Student: Which part of phosphoribosyl-ATP pyrophosphatase, the target here, does the binder cover? I have two sequences to work from.
Target: MGVRTANVQDGNIGQTMEGLAATIHGRREASPEASYTAKLLQGEEDSLLKKVIEEAGEVVMACKDNDRDHIRYEAGDLVYHLLVVLERYGVTIDELAGELNARMK
Starting binder: GKITFAELFLYVIKNPDIDPELRKKFQKYLEKRKRFREALKDENASEEEFDDARDEKRAARSEFFDAMYEFYAANRNSGDLLSNQ

Tutor: It covers a mostly helical face of the target with a strongly acidic character: Glu54, Glu55, Glu58, Asp65, Asp69, Glu74 and Asp77 lie on helices, and Asp67 on a loop. Among them are lysines (Lys50, Lys51, Lys64), greasier spots at Ile53, Val60 and Met61, the rings of His70 and Tyr73, and a loop stretch around Arg4. The binder answers with three helices. Everything we discuss, structures and outcomes alike, is computed; nobody has made these binders or measured their binding.

Student: Then the starting design is our first incumbent. Trial 1 is K57Y. Lys57, on the binder's helix 3, lies against the target's Glu58 and forms salt bridges with Glu58 and Glu74. What does tyrosine do?

Tutor: It is expected to be a much weaker binder, so Lys57 stays. Tyr57 still rests on Glu58 and hydrogen-bonds to Glu58, His70 and Glu74, but both salt bridges are gone. The likely reason is the loss of a positive charge between two acids.

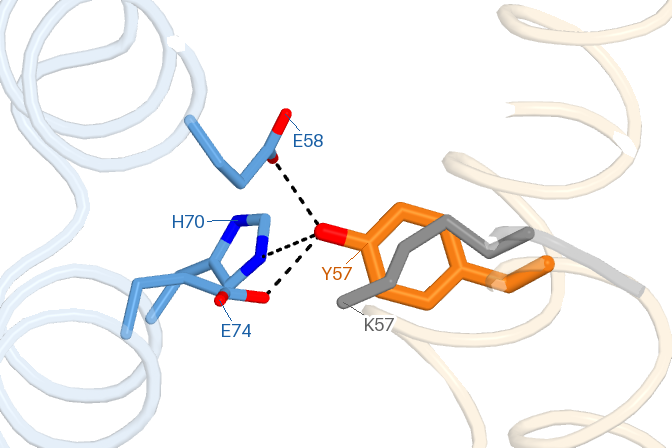
K57Y, with the old side chain in gray, the new one in orange and the target's Glu58, His70 and Glu74 in blue. Throughout, dashed lines are the polar contacts of just the one model drawn; the description keeps to bonds found in a majority of the models.

Student: Trial 2 is R61V, also on helix 3. Arg61 forms salt bridges with the target's Glu54, Glu55 and Glu58, although Lys51 is a like charge nearby.

Tutor: Predicted binding is reduced, and the incumbent stands. Val61 has only marginal contact with Glu54 and Glu58. A small, uncharged side chain can't replace three salt bridges, which probably outweighs the relief of moving a positive charge away from Lys51.

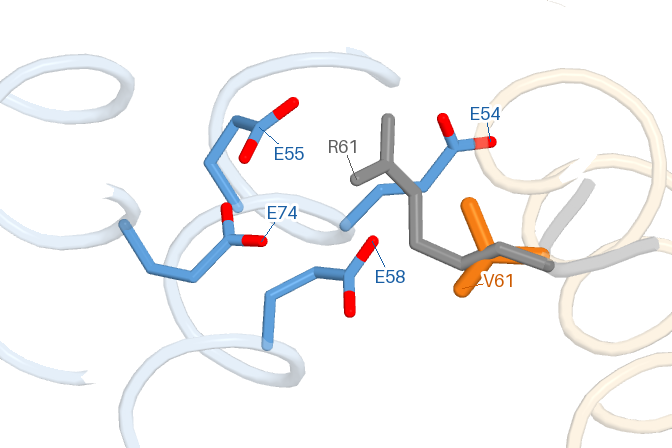
R61V beside the target's Glu54, Glu55, Glu58 and Glu74.

Student: Trial 3 combines I13V + R37I + F65M. Ile13, on helix 1, has slight contact with the target's Lys64. Arg37, on helix 2, pairs with Asp65 and Asp67 and lies against His70. Phe65, on helix 3, sits on Ile53 and Glu54.

Tutor: The trio is much less likely to bind, by the model, and none of it is kept. The prediction gives no dependable placement for any of the three new side chains, so there are no new contacts to interpret. Nor can we tell which substitution does the damage.

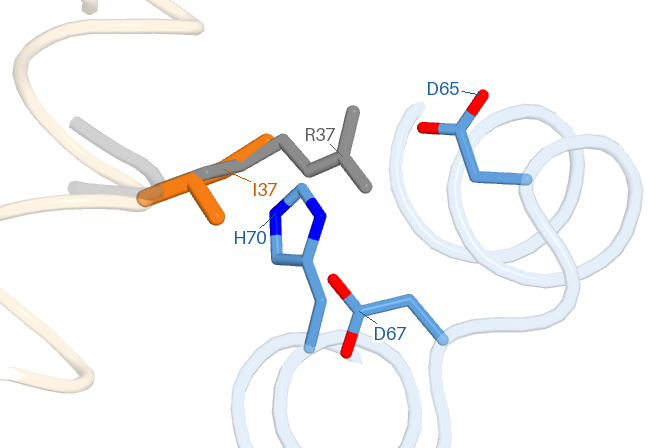
R37I, near the target's Asp65, Asp67 and His70.

Student: Trial 4 tests position 37 alone, with R37F. Arginine there has its two salt bridges and its contact with His70.

Tutor: Predicted affinity is lower, so arginine remains. Phe37 turns to His70, Tyr73 and Glu74, and it no longer engages Asp65 or Asp67. An aromatic ring finds partners here, but it leaves two acids without their positive partner, which plausibly explains the drop.

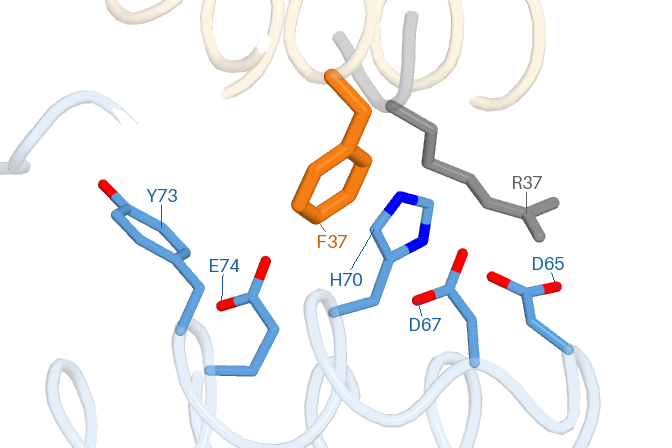
R37F among the target's Asp65, Asp67, His70, Tyr73 and Glu74.

Student: Trial 5 is E43R + F50M + R54M. Glu43, in a loop, touches the target's Ala6. Phe50, on helix 3, packs against Arg4 and Tyr73. Arg54, on the same helix, only grazes Met1 and Tyr73.

Tutor: This set is expected to hurt binding badly, and the incumbent is unchanged. Again the model can't place the new side chains with any confidence. Three substitutions arrive together, so the blame can't be divided among them.

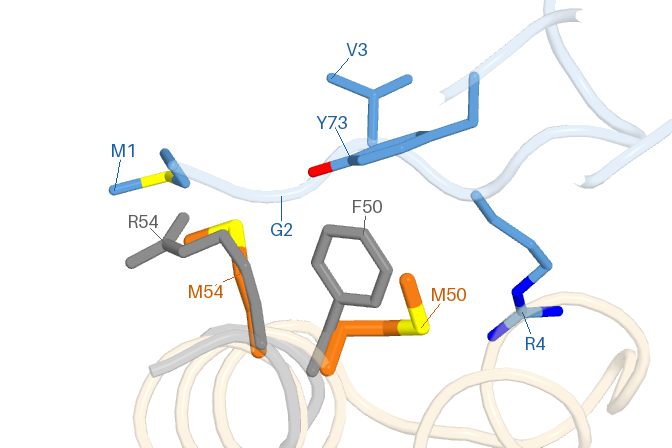
F50M and R54M, near the target's Met1, Gly2, Val3, Arg4 and Tyr73.

Student: Trial 6 is R58Y, on helix 3, where Arg58 has a salt bridge with the target's Asp77.

Tutor: The variant is expected to be a weaker binder, and Arg58 is retained. Tyr58 still reaches Asp77, now through a hydrogen bond. Swapping a charged pairing for a neutral one is the probable cost.

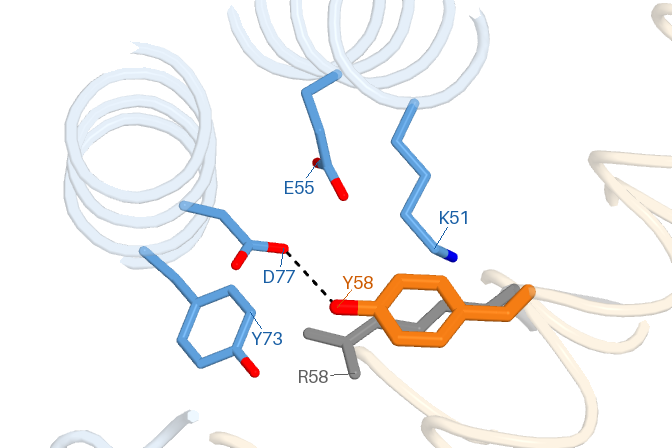
R58Y, with the target's Lys51, Glu55, Tyr73 and Asp77.

Student: Trial 7 takes position 65 by itself: F65L. Phe65 covers Ile53 and Glu54 on the target.

Tutor: Predicted binding is greatly reduced, so phenylalanine stays. Leucine is also hydrophobic, but it is smaller and has no aromatic ring, and the model finds no reliable position for it. The spot seems to need the bulk of phenylalanine, though without a trusted pose that is a tentative reading.

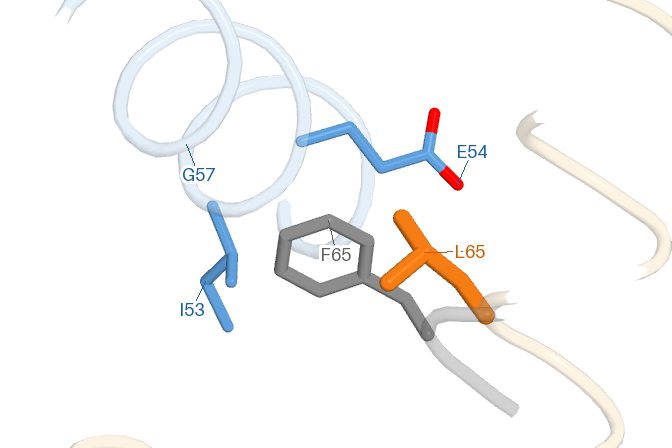
F65L, near the target's Ile53, Glu54 and Gly57.

Student: Trial 8 does something similar at position 50: F50I. Phenylalanine there touches Arg4 and Tyr73.

Tutor: By the model, it is far less likely to bind, and the incumbent holds. Ile50 keeps Arg4 but loses Tyr73. The smaller side chain, lacking a ring, probably fills this site less well.

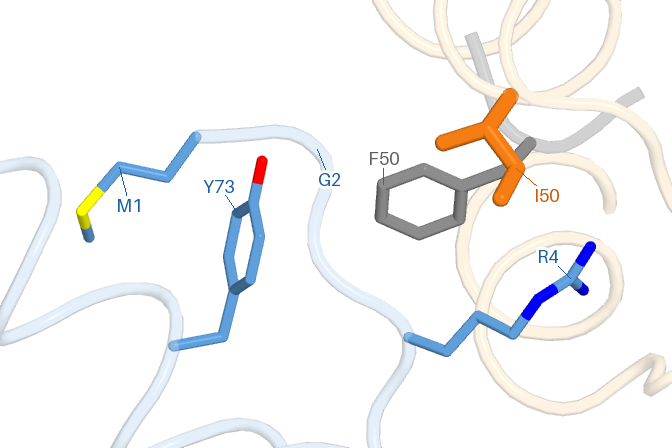
F50I, with the target's Met1, Gly2, Arg4 and Tyr73.

Student: Trial 9 is L40I, on helix 2. Leu40 packs against the target's Arg4, Asp69, His70 and Tyr73, and its backbone hydrogen-bonds to the backbone of Thr5. Leucine and isoleucine are the same size, so does it matter?

Tutor: It does: predicted affinity is lower, and Leu40 is kept. Ile40 packs only on His70, and the backbone bond to Thr5 is gone. Size and greasiness barely change, so the different branching of the side chain may be what costs the contacts.

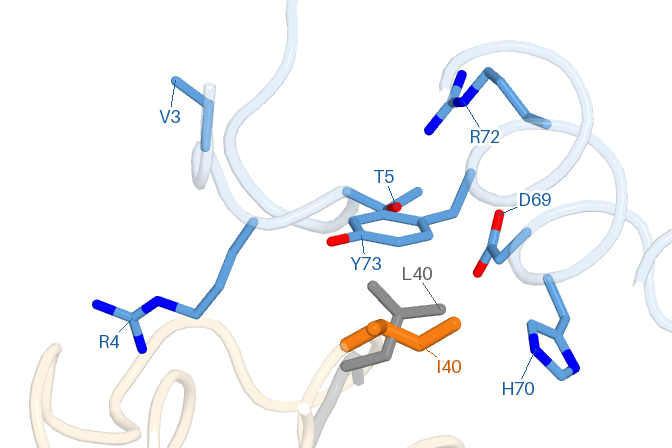
L40I, near the target's Val3, Arg4, Thr5, Asp69, His70, Arg72 and Tyr73.

Student: Trial 10 is Y69I, on helix 3. Tyr69 rests on the target's Ile53.

Tutor: This one is expected to help, and Y69I enters the incumbent. Ile69 packs on Lys50 instead of Ile53. One contact replaces another, so the contacts alone don't explain the gain.

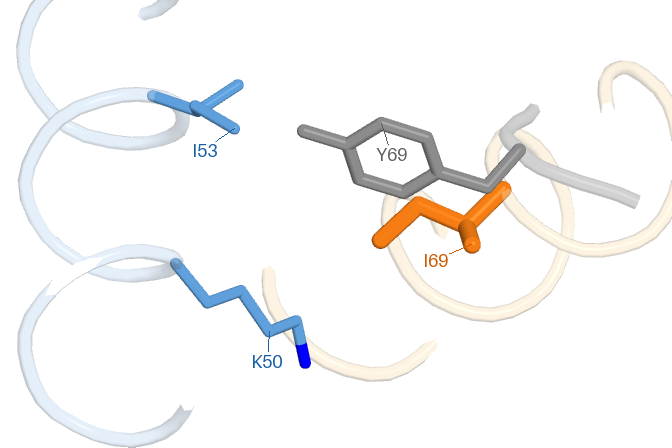
Y69I, with the target's Lys50 and Ile53.

Student: So the later trials all contain Ile69. Trial 11 adds K14E + D19F + K41H. Lys14, on helix 1, sits near the target's Lys64, a like charge. Asp19, in a loop, has no steady contact with the target. Lys41, on helix 2, forms a salt bridge with Asp67.

Tutor: The result is expected to be a stronger binder, and all three substitutions are carried forward. Glu14 now forms a salt bridge with Lys64, and His41 hydrogen-bonds to Asp67 and packs on Asp69. Phe19 still has no steady contact. Replacing a repulsion with an attraction at position 14 is a plausible contribution, but the trial doesn't separate the three.

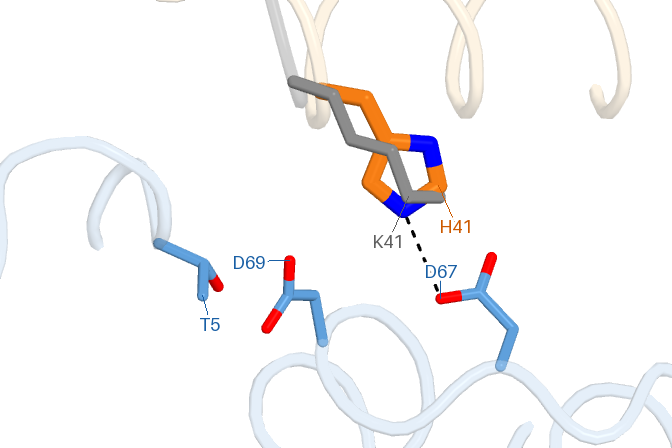
K41H, beside the target's Thr5, Asp67 and Asp69.

Student: Trial 12, on this new incumbent, is F36M + S46G + D66R. Phe36, on helix 2, packs on the target's His70 and Tyr73. Ser46, in a loop, has slight contact with Arg4. Asp66, on helix 3, forms a salt bridge with Lys50.

Tutor: Predicted binding is reduced, and none of the three is adopted. Met36 keeps Tyr73 but loses His70, Gly46 is as marginal as the serine was, and Arg66 puts a positive charge close to Lys50. That repulsion is a reasonable suspect, but the shares can't be assigned.

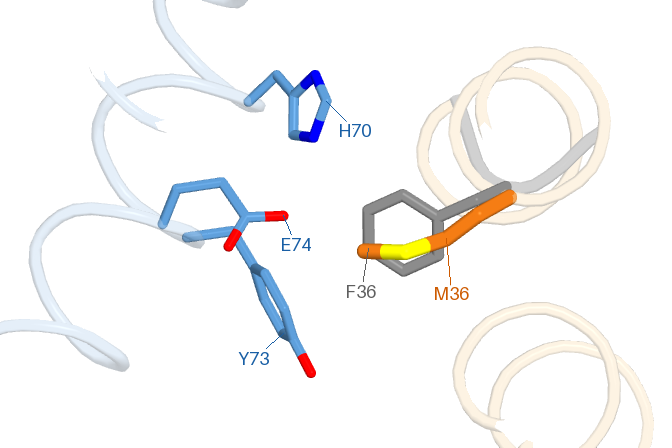
F36M, near the target's His70, Tyr73 and Glu74.

Student: Trial 13 returns to position 57 with K57R. This time the positive charge is kept.

Tutor: Even so, it is expected to be a weaker binder, and lysine stays. Arg57 still packs on Glu58 and has the same salt bridges with Glu58 and Glu74. Elsewhere, Tyr29 no longer packs on Glu58, nor Phe36 on His70, while Leu40 gains Arg4. These shifts are small, and they don't clearly account for the drop.

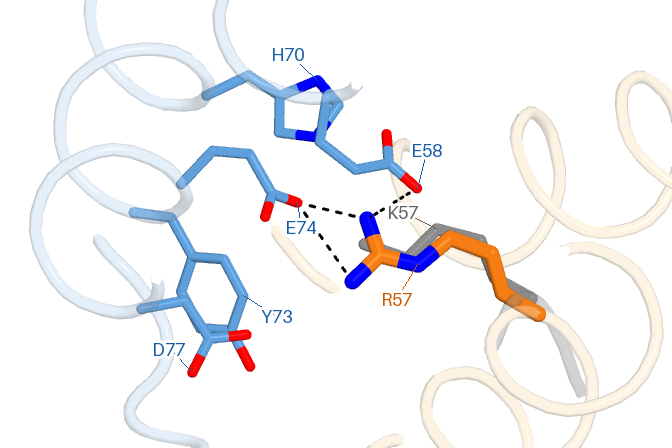
K57R, among the target's Glu58, His70, Tyr73, Glu74 and Asp77.

Student: Trial 14 is I13L + R37K + E47D. In the incumbent, Ile13 packs on the target's Met61 and Lys64. Arg37 has its salt bridges with Asp65 and Asp67, plus His70. Glu47, on helix 3, has no steady contact.

Tutor: The combination is less likely to bind, by the model, so the incumbent stands. Leu13 keeps both of its neighbors, and Asp47 just reaches Arg4. Lys37 keeps Asp65 and His70 but loses Asp67. The lost salt bridge may matter, but this trial can't single it out.

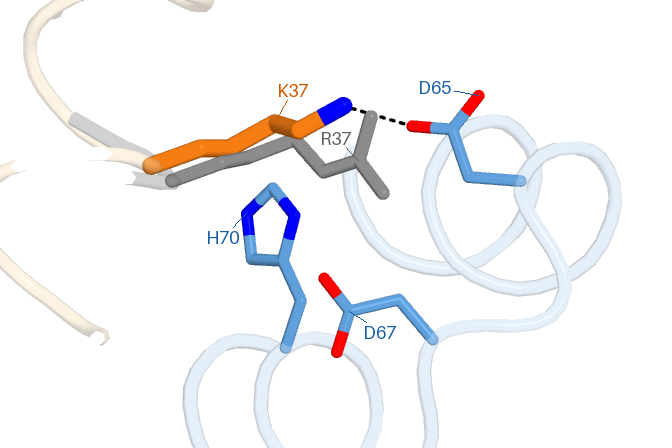
R37K, with the target's Asp65, Asp67 and His70.

Student: Trial 15 is R37Q + A45Q + R58K. Ala45 sits in a loop, where its backbone hydrogen-bonds to the target's Arg4. Arg58 still pairs with Asp77.

Tutor: Predicted affinity is lower, and nothing is carried forward. Gln37 hydrogen-bonds to Asp65 and His70 and has no salt bridge. Lys58 has no steady contact with the target, despite its positive charge. Gln45 keeps the backbone bond to Arg4. Lost charge pairing at 37 and 58 fits the result, but the two can't be weighed separately.

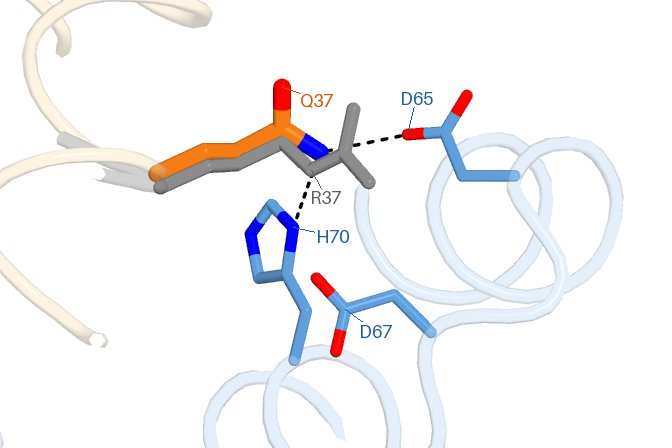
R37Q, near the target's Asp65, Asp67 and His70.

Student: Trial 16 is I13K + R58D + F65M. It changes Ile13, which touches Met61 and Lys64, Arg58, which pairs with Asp77, and Phe65, which sits on Ile53 and Glu54.

Tutor: It is expected to hurt a great deal, so the incumbent remains. The model gives no trustworthy position for any of the three. On charge alone, Lys13 would sit near Lys64 and Asp58 near Asp77, both unfavorable, but the contribution of each substitution stays unknown.

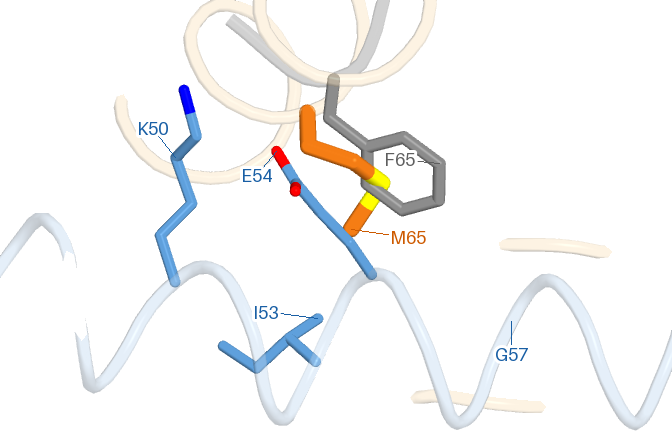
F65M, with the target's Lys50, Ile53, Glu54 and Gly57.

Student: Trial 17 isolates E47D, which we met in trial 14. Glu47 has no steady contact with the target.

Tutor: Predicted binding is essentially unchanged, and the incumbent keeps Glu47. Asp47 makes slight contact with Arg4, too little to matter in the prediction. It also suggests that the drop in trial 14 comes from I13L, R37K or the two together.

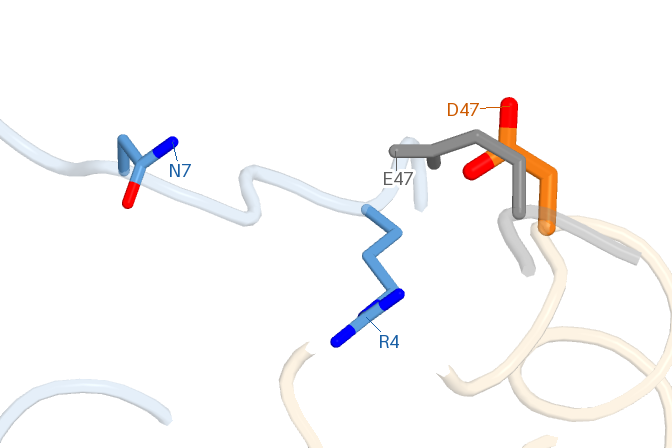
E47D, near the target's Arg4 and Asn7.

Student: Which design stands as the overall best?

Tutor: The one from trial 11: the starting design plus K14E, D19F, K41H and Y69I. It is predicted to bind better than the start.
Final binder: GKITFAELFLYVIENPDIFPELRKKFQKYLEKRKRFREALHDENASEEEFDDARDEKRAARSEFFDAMIEFYAANRNSGDLLSNQ

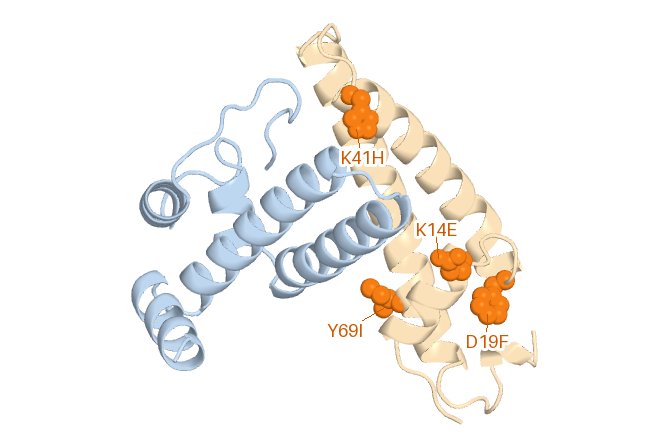
The whole final complex, with the target in pale blue, the binder in pale orange and the side chains that differ from the start as orange spheres.

Student: What does this target want from a binder, then?

Tutor: The predictions favor positive side chains facing its acids, and they are particular about which ones. Arginine is preferred at 61, opposite Glu54, Glu55 and Glu58, and at 37, opposite Asp65 and Asp67. Phenylalanine at 37 is worse on its own, and isoleucine, lysine and glutamine appear only in combinations that do worse. At 58, facing Asp77, arginine beats tyrosine; lysine and aspartate also fall in losing combinations. At 57, lysine beats both tyrosine and arginine, so charge isn't the whole story.

Student: And the hydrophobic positions?

Tutor: Phenylalanine is strongly favored at 65, over Ile53 and Glu54, and at 50, against Arg4 and Tyr73; smaller aliphatic replacements cost a lot. Leucine suits 40, and isoleucine is better than tyrosine at 69. Phe36 and Ile13 make useful-looking contacts, but their replacements are tested only in groups. Phe9, Phe26, Tyr29 and Arg33 also touch the target, and no trial changes them.

Student: What should I avoid?

Tutor: Avoid giving up a salt bridge for a neutral contact beside the acids, and avoid trimming the phenylalanines at 50 and 65. Be wary of placing like charges together near Lys50 and Lys64: a negative side chain at 14 belongs to a winning group, and a positive one at 66 to a losing group, though neither is proven alone. Position 47 tolerates glutamate or aspartate equally well.